The starting design is a minibinder that lays two helices and their connecting loop against a largely helical target, a bacterial DUF29 domain-containing protein.

Target sequence: MNKIKYEEDYYLWTQTMVEKFKNKDYLNIDWDNLIEEIEDLGKSQKRAVESLLLRLTEHILKLKYWETERERNKKHWQSEVVNFLVLLRKRLKESPSLKNNLAEIYEETLLDSKRSMSKLFDLPEQIELTLAQVLDEDWFPN

Starting design: MEFDFSNLDDLFEALIQILEALARRYGDKNGGPDFGFSLDDFRDLFKDFDAETFFADLKDFLIAMKKYVESLA

Computed backbone of the complex, before any changes:
Amino acid sequence: MNKIKYEEDYYLWTQTMVEKFKNKDYLNIDWDNLIEEIEDLGKSQKRAVESLLLRLTEHILKLKYWETERERNKKHWQSEVVNFLVLLRKRLKESPSLKNNLAEIYEETLLDSKRSMSKLFDLPEQIELTLAQVLDEDWFPN
Amino acid sequence: MEFDFSNLDDLFEALIQILEALARRYGDKNGGPDFGFSLDDFRDLFKDFDAETFFADLKDFLIAMKKYVESLA
Repeated sequence: MNKIKYEEDYYLWTQTMVEKFKNKDYLNIDWDNLIEEIEDLGKSQKRAVESLLLRLTEHILKLKYWETERERNKKHWQSEVVNFLVLLRKRLKESPSLKNNLAEIYEETLLDSKRSMSKLFDLPEQIELTLAQVLDEDWFPN
Repeated sequence: MEFDFSNLDDLFEALIQILEALARRYGDKNGGPDFGFSLDDFRDLFKDFDAETFFADLKDFLIAMKKYVESLA
């Protein structure tokens, strides 16, 4: 019964769970779906940081290496870099543990950004782009 | 850890607030885009909030609660 409501009407499921907690009706709580929701919320924190760091890194690569489009797009790309950096810093403030692990996340992110950007423009085989550079609000590649 | 799970009333209050925030995310059919789940709703509940560790610890607590409740049946 509770599993069917979770899959069919998520809003009703949340209201039912709130009512059961308020009435201390613990035997009738949908524990499995509640645990899954809490797990998904936790995983989404890391995925948000990963997505923002990827977008930020991709735009830095555009600014640095997409020379034929830079003149037309530079101001637009710089604006997006600032926006992604603002959002990323907010997420890192919300999770010091993710901030402390950011260097490890960045290793994969740089590889992914190189793979995606190589479909749009030529990249050198060796790219020197540090996490400190990506996070520096006042830094833009020459 | 950054959160005190020894007080069940505080924990259940947090769970209710999480569920109400989730419901608000999905409940406005006429309001345009859902603005999503905001962690700002939870910062004032806890002194040293860390989103990653909070949800991980809460998940582990809920697993233990499920086992306890099932043992009563």

The binder's first helix covers a hydrophobic surface around the target's Val18 and Phe21. Its second runs along the target's Trp31, Ile35 and Ile38, and the loop reaches target residues Glu94 to Ser97. Every structure and outcome here is computed, with nothing measured at the bench.

Each mutant is compared with the template, the best design so far. Replacements are always in the binder, and the residues they touch are the target's.

## Mutant 1

We change isoleucine 16 to threonine and phenylalanine 37 to tyrosine. Ile16 rests on Val18, Phe21 and Lys22, and Phe37 on Leu41. Predicted binding is about the same. Thr16 keeps only Val18 and Tyr37 has no steady partner, so the lost contacts seem dispensable.

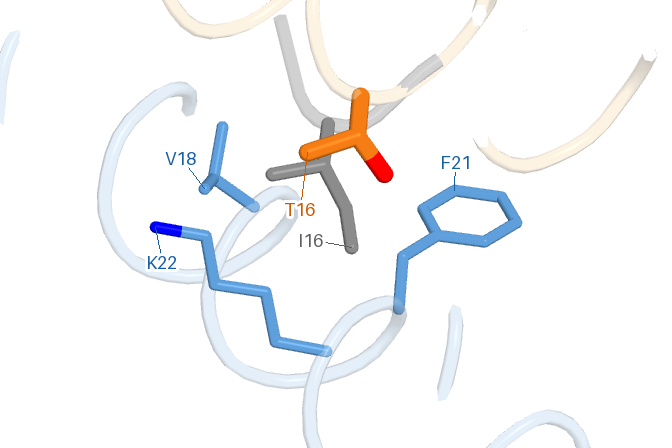
Isoleucine 16 to threonine near Val18, Phe21 and Lys22, with the old side chain gray, the new orange and target residues blue. In every panel, a dashed line is a polar contact in that particular model; the text follows the consensus of the predictions, so the two can differ.

## Mutant 2

Next come isoleucine 18 to valine, leucine 19 to asparagine and leucine 62 to methionine. Ile18 touches Ile38; Leu19 nestles among Trp13, Met17, Val18, Phe21 and Leu34; Leu62 meets Leu34, Ile35 and Ile38.

This mutant is predicted to bind far more weakly. The pose shifts and positions 18 and 19 disengage, although Met62 adds Trp31. A polar amide in Leu19's hydrophobic seat is the likeliest culprit.

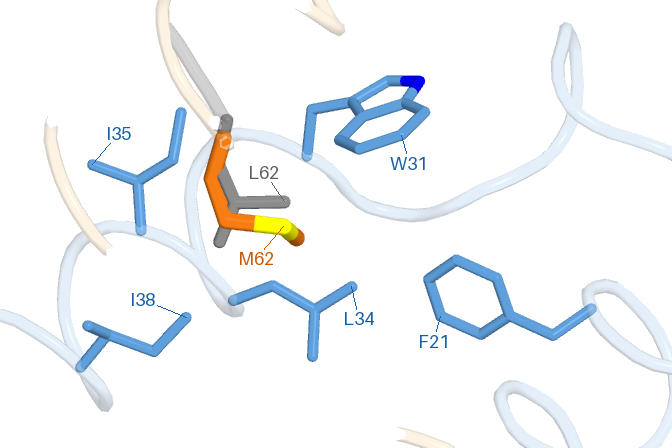
Leucine 62 to methionine, with Phe21, Trp31, Leu34, Ile35 and Ile38.

## Mutant 3

Now we try leucine 22 to alanine and aspartate 50 to proline. Leu22 lies against Tyr10 and Leu41, while Asp50 hydrogen-bonds to Ser95 and Ser97. Far weaker binding is predicted, and no reliable pose emerges. Lost bulk, lost hydrogen bonds or proline's rigidity could each be responsible.

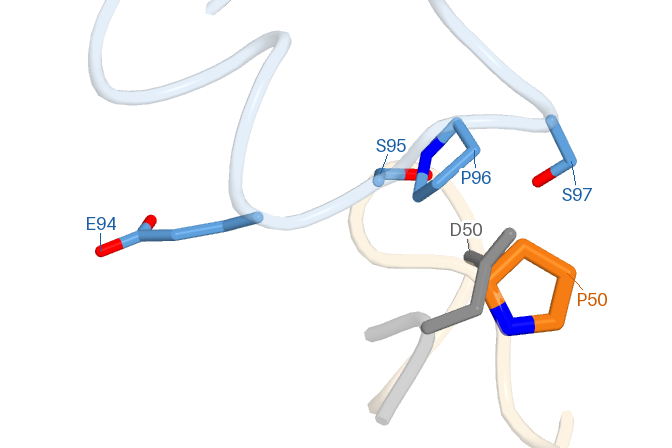
Aspartate 50 to proline, overlaid on the template's pose beside Glu94 to Ser97.

## Mutant 4

In the loop, we change leucine 39 to lysine and arginine 43 to tyrosine. Leu39 touches Glu94; Arg43 has no regular partner. Predicted binding hardly moves. Neither new residue settles on the target, and the binder's Ser38 meets Glu94 instead, suggesting an adaptable loop.

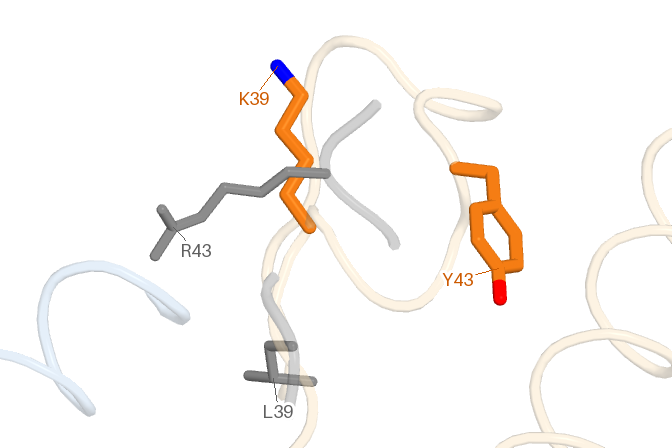
Leucine 39 to lysine and arginine 43 to tyrosine, overlaid in the new pose with no target residue close enough to draw.

## Mutant 5

Take aspartate 50 to leucine, at the link to Ser95 and Ser97, and lysine 59 to arginine, at a salt bridge with Glu39. The mutant is predicted to bind much more weakly. Arg59 preserves the bridge, but Leu50 disengages and the binder's Ala51 loses its backbone hydrogen bond to Glu94. That points to position 50, since leucine's side chain cannot hydrogen-bond.

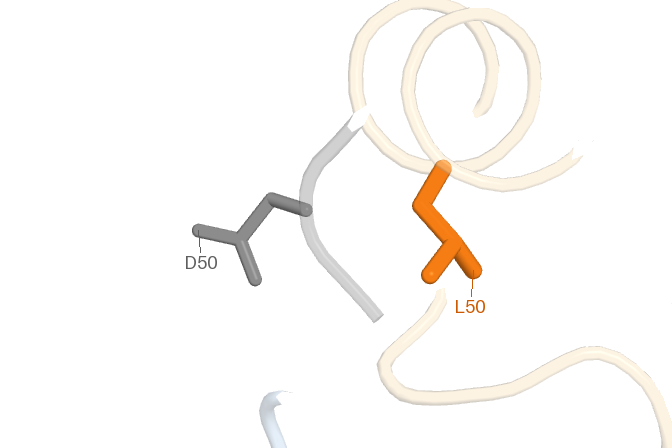
Aspartate 50 to leucine, overlaid in the new pose with no target residue within drawing range.

## Mutant 6

We change leucine 19 to arginine, in the patch around Met17 and Phe21, and leucine 22 to isoleucine, against Tyr10 and Leu41. The prediction is for far weaker binding. Both positions lose contact and the pose moves. Burying a charge at 19 is probably costly, though isoleucine's branching may contribute.

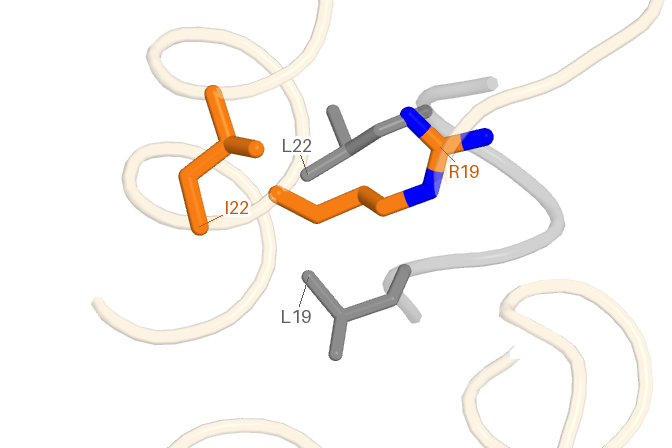
Leucine 19 to arginine and leucine 22 to isoleucine, overlaid in the new pose without nearby target residues.

## Mutant 7

Here are glutamate 20 to leucine and leucine 58 to arginine. Glu20 grazes Val18 and Lys22; Leu58 sits on Ile38. This pair is predicted to bind more weakly. Leu20 stays peripheral, and Arg58 only brushes Ile38, whose hydrocarbon surface probably suits leucine better.

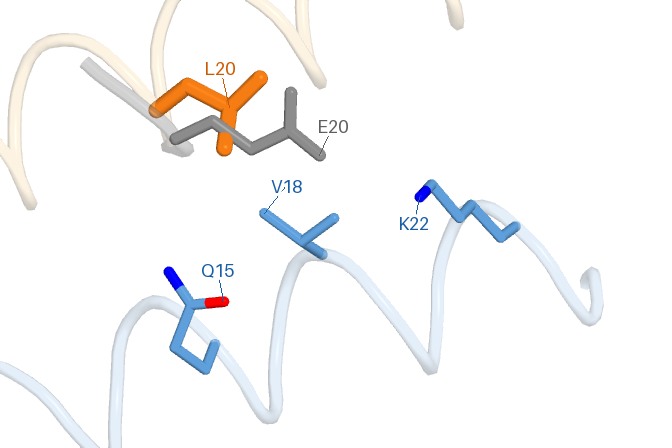
Glutamate 20 to leucine, with Gln15, Val18 and Lys22.

## Mutant 8

We try leucine 15 to histidine and alanine 51 to valine. Leu15 touches Phe21, and Ala51 meets Gln45 and Glu94. Binding is predicted to be much weaker. Val51 keeps its partners and adds Ser95, but His15 loses Phe21, and the binder's Leu19 leaves Trp13, Met17 and Val18. The bulky polar ring may unseat the first helix.

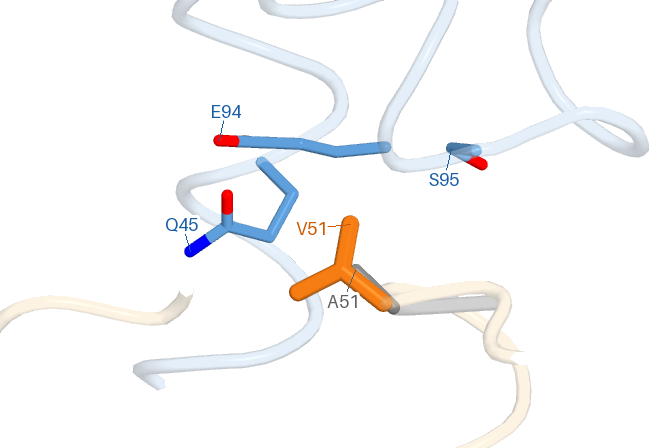
Alanine 51 to valine, with Gln45, Glu94 and Ser95.

## Mutant 9

Consider leucine 15 to threonine, against Phe21, and lysine 66 to arginine. Lys66 lies along Trp31 and Ile35 and pairs with Asp32. Predicted binding is essentially unchanged. Thr15 touches Phe21 and Leu34, and Arg66 keeps lysine's partners, presumably because it is also long and positive.

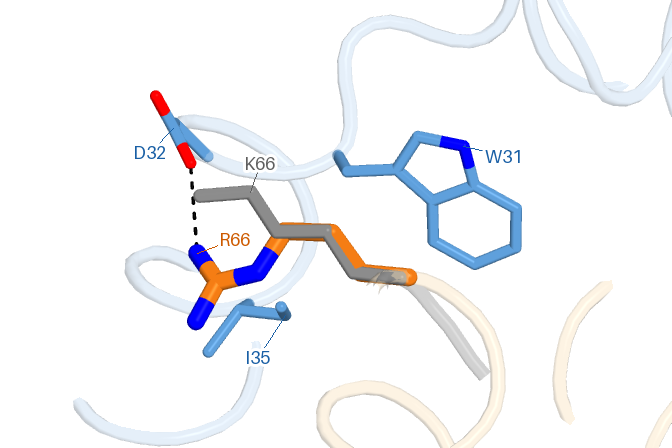
Lysine 66 to arginine, with Trp31, Asp32 and Ile35.

## Mutant 10

We change glutamate 20 to isoleucine, at the fringe of Val18 and Lys22, and isoleucine 63 to glutamine, against Ile35. The mutant is predicted to bind about as well as the template. Ile20 skims Val18 and Gln63 still reaches Ile35, so both sites look tolerant.

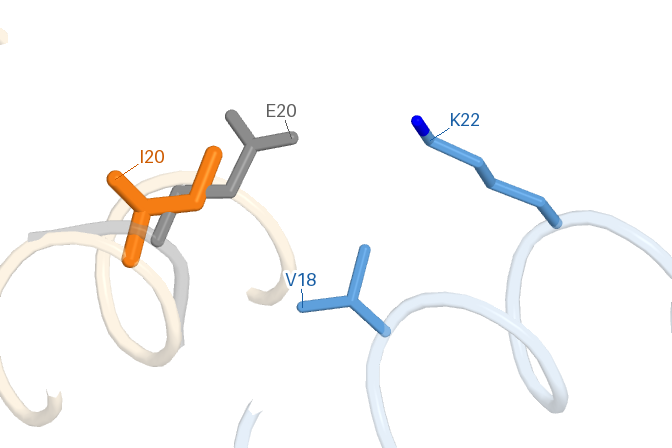
Glutamate 20 to isoleucine, with Val18 and Lys22.

## Mutant 11

This one combines phenylalanine 12 to leucine, lysine 59 to leucine and leucine 62 to methionine. Phe12 touches Phe21 and Tyr26, Lys59 pairs with Glu39, and Leu62 covers Leu34, Ile35 and Ile38.

Weaker binding is predicted. Leu12 and Met62 keep those partners, while Leu59 gains Ile35 but cannot form the salt bridge. The missing charge may matter, as may the missing aromatic ring.

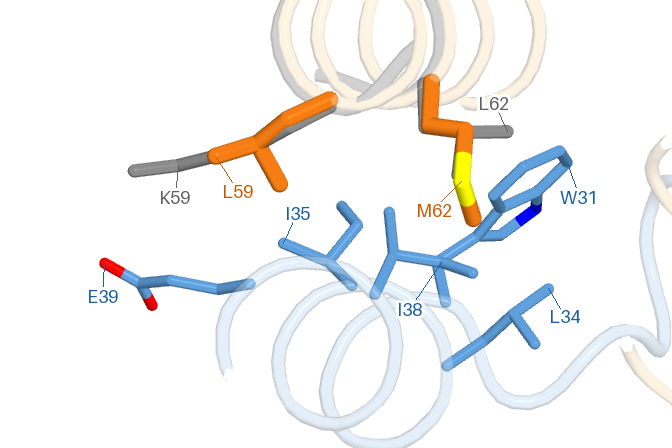
Leucine 62 to methionine and lysine 59 to leucine, with Trp31, Leu34, Ile35, Ile38 and Glu39.

## Mutant 12

Now come leucine 39 to valine, phenylalanine 55 to glutamate and lysine 59 to glutamate. Leu39 touches Glu94, Phe55 covers Leu41, Gly42 and Gln45, and Lys59 pairs with Glu39.

The mutant is predicted to bind far more weakly, and the complex has no dependable arrangement. Plausibly, Glu55 brings charge onto a nonpolar surface while Glu59 repels Glu39.

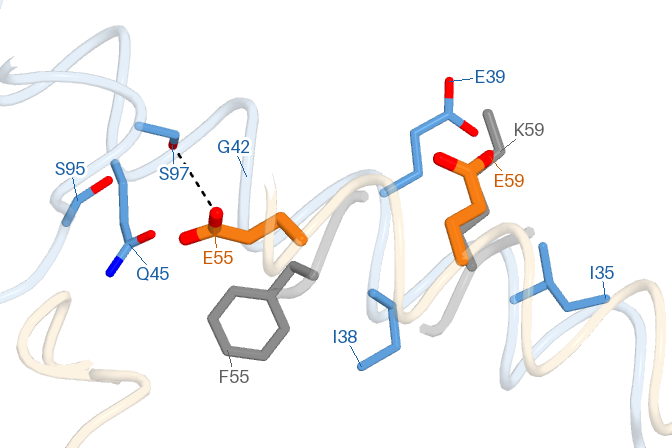
Phenylalanine 55 to glutamate and lysine 59 to glutamate, with target residues including Ile38, Glu39, Gly42 and Gln45.

## Mutant 13

We pair glutamate 52 to aspartate with leucine 62 to methionine. Glu52 hydrogen-bonds to Ser97 and touches Leu98; Leu62 meets Leu34, Ile35 and Ile38. Predicted binding weakens. Yet both keep their partners, Asp52 adds a backbone hydrogen bond to Ser95, and Met62 adds Trp31. The contacts leave this loss unexplained.

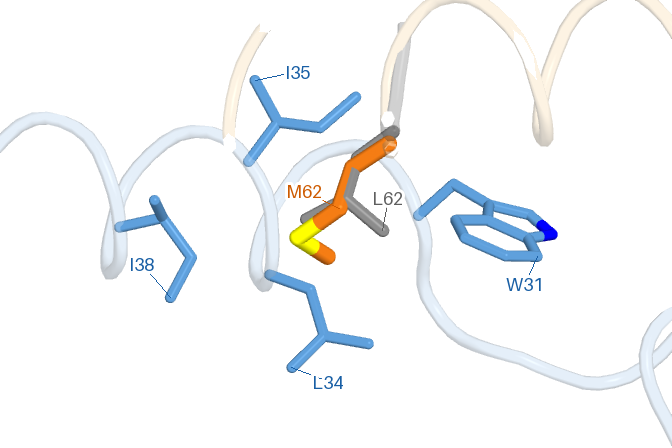
Leucine 62 to methionine, with Trp31, Leu34, Ile35 and Ile38.

## Mutant 14

The replacements are glutamate 20 to glutamine, aspartate 50 to asparagine and lysine 66 to methionine. Glu20 grazes Val18 and Lys22, Asp50 holds Ser95 and Ser97, and Lys66 pairs with Asp32.

Together they are predicted to bind more weakly. Gln20 stays marginal, Met66 loses the salt bridge, and Asn50 disengages despite resembling aspartate. The serines may need a charged hydrogen-bond acceptor.

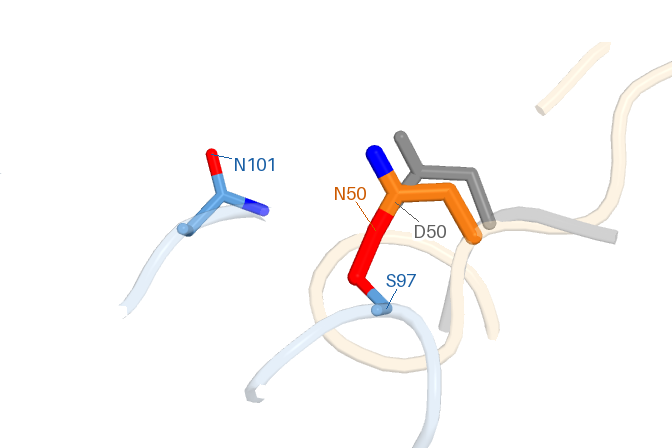
Aspartate 50 to asparagine, overlaid in the new pose with Ser97 and Asn101.

## Mutant 15

We change leucine 15 to threonine, against Phe21, and glycine 27 to arginine, where there is no steady contact. This mutant is predicted to bind more tightly and becomes the template, carrying both replacements. Thr15 touches Phe21 and Leu34, and Arg27 reaches Tyr11. Since Thr15 came with no gain in mutant 9, arginine's reach may be what helps, though neither is tested alone.

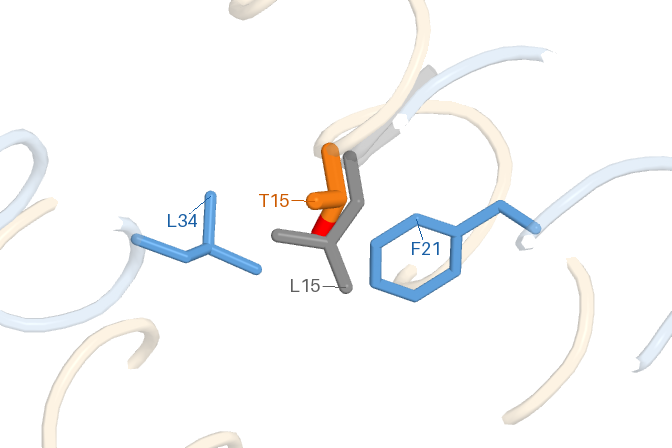
Leucine 15 to threonine, with Phe21 and Leu34.

## Mutant 16

We try leucine 39 to serine and lysine 66 to arginine. Leu39 now only brushes Gln45 and Glu94; Lys66 meets Trp31, Asp32 and Ile35. The prediction is for weaker binding. Ser39 hydrogen-bonds to Glu94 and Arg66 keeps the salt bridge, but both Arg66 and the binder's Leu62 lose Ile35. Looser packing may be responsible, though Arg66 was tolerated earlier.

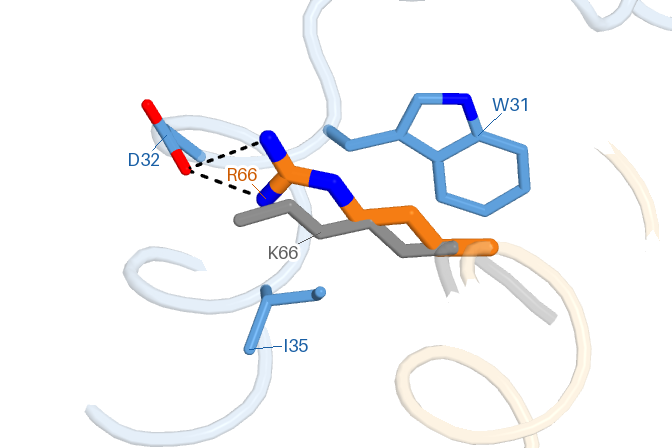
Lysine 66 to arginine, with Trp31, Asp32 and Ile35.

## Mutant 17

Here we combine leucine 39 to serine, alanine 51 to leucine and methionine 65 to phenylalanine. Leu39 skims Gln45 and Glu94, Ala51 touches Glu94, and Met65 rests on Trp31.

Tighter binding is predicted, and all three enter the template. Ser39 hydrogen-bonds to Glu94, Leu51 reaches Gln45, and Phe65 meets both Tyr26 and Trp31. The binder's Phe35 also gains Leu52 and Arg55. Fuller packing may outweigh the loss of the salt bridge between binder Lys59 and target Glu39.

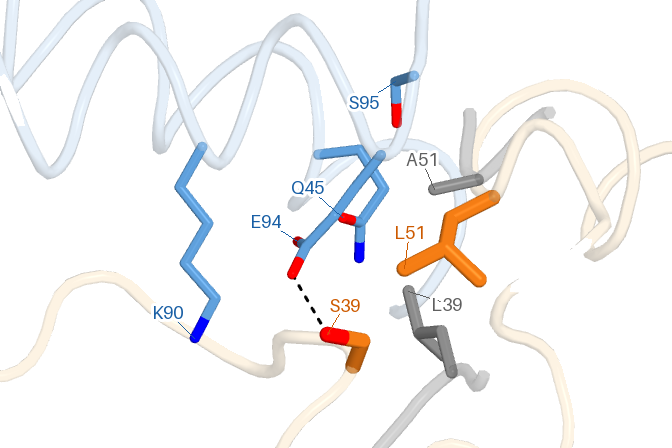
Alanine 51 to leucine and leucine 39 to serine, with Gln45, Lys90, Glu94 and Ser95.

## Mutant 18

Next are phenylalanine 37 to tyrosine, leucine 62 to asparagine and phenylalanine 65 to histidine. Phe37 touches Leu41, with backbone hydrogen bonds to Gln45 and Arg91. Leu62 rests on Trp31, and Phe65 on Tyr26 and Trp31.

This mutant is predicted to bind much more weakly. Tyr37 keeps only Arg91, Asn62 stays on Trp31, and His65 trades Trp31 for Leu27. Added polarity probably suits this hydrophobic face poorly.

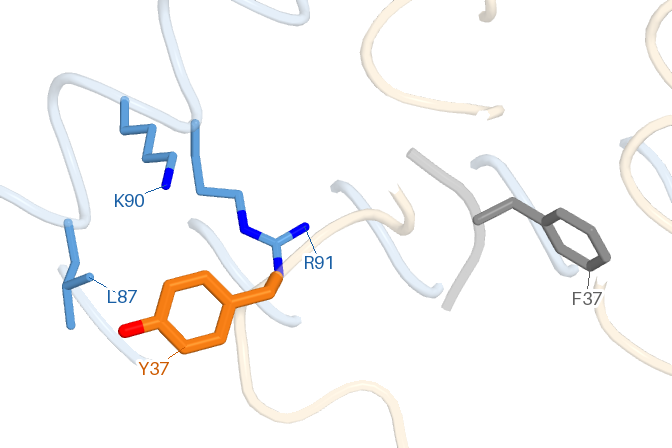
Phenylalanine 37 to tyrosine, overlaid in the new pose with Leu87, Lys90 and Arg91.

## Mutant 19

We change tyrosine 26 to histidine and aspartate 40 to glutamate. The binder's Tyr26 touches Tyr10 and Tyr11, and Asp40 forms a salt bridge with Lys90.

The mutant is predicted to bind more tightly and becomes the template. His26 keeps only Tyr10, while Glu40 retains the bridge but approaches the like-charged Glu94. The binder's Ser38 gains a hydrogen bond to Lys90 as other loop bonds disappear, so the contacts offer no clear explanation.

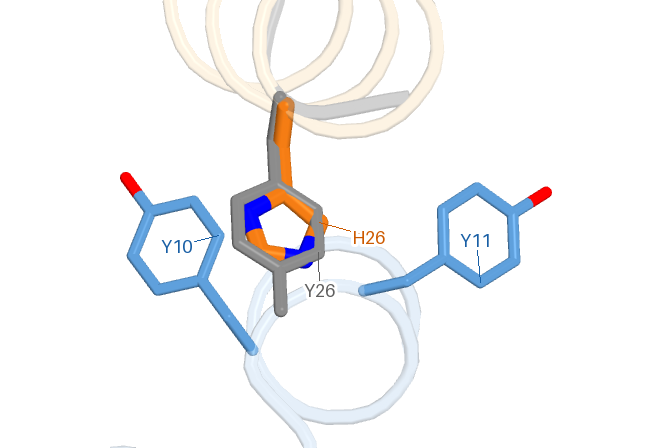
Tyrosine 26 to histidine, with Tyr10 and Tyr11.

## What this target wants

Mutant 19 is the best design overall, predicted to bind far more tightly than the start. It carries Thr15, His26, Arg27, Ser39, Glu40, Leu51 and Phe65.

Final design: MEFDFSNLDDLFEATIQILEALARRHRDKNGGPDFGFSSEDFRDLFKDFDLETFFADLKDFLIAFKKYVESLA

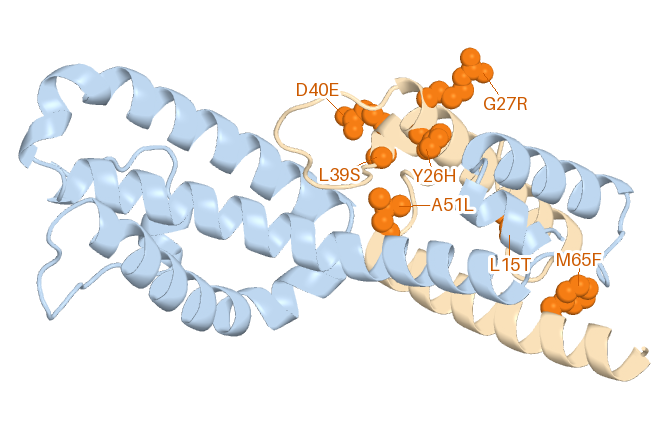
The final complex, with the target pale blue, the binder pale orange and side chains changed from the start as orange spheres.

Replacements always came in groups, so single-position lessons are inferences. The predictions favor a hydrophobic core of leucines at binder positions 19, 22, 58 and 62, with phenylalanine at 55. They favor aspartate at 50 for the target's Ser97, and a positive side chain at 66 for its Asp32.

Around that core, they favor larger side chains that reach more target surface: arginine at 27, leucine at 51 and phenylalanine at 65. Positions 16, 20, 43 and 63 appear forgiving, and 15 accepts threonine.

They disfavor polar or charged residues in the core, histidine at 15, a negative charge facing the target's Glu39, and every tested substitute for the binder's Asp50, even asparagine.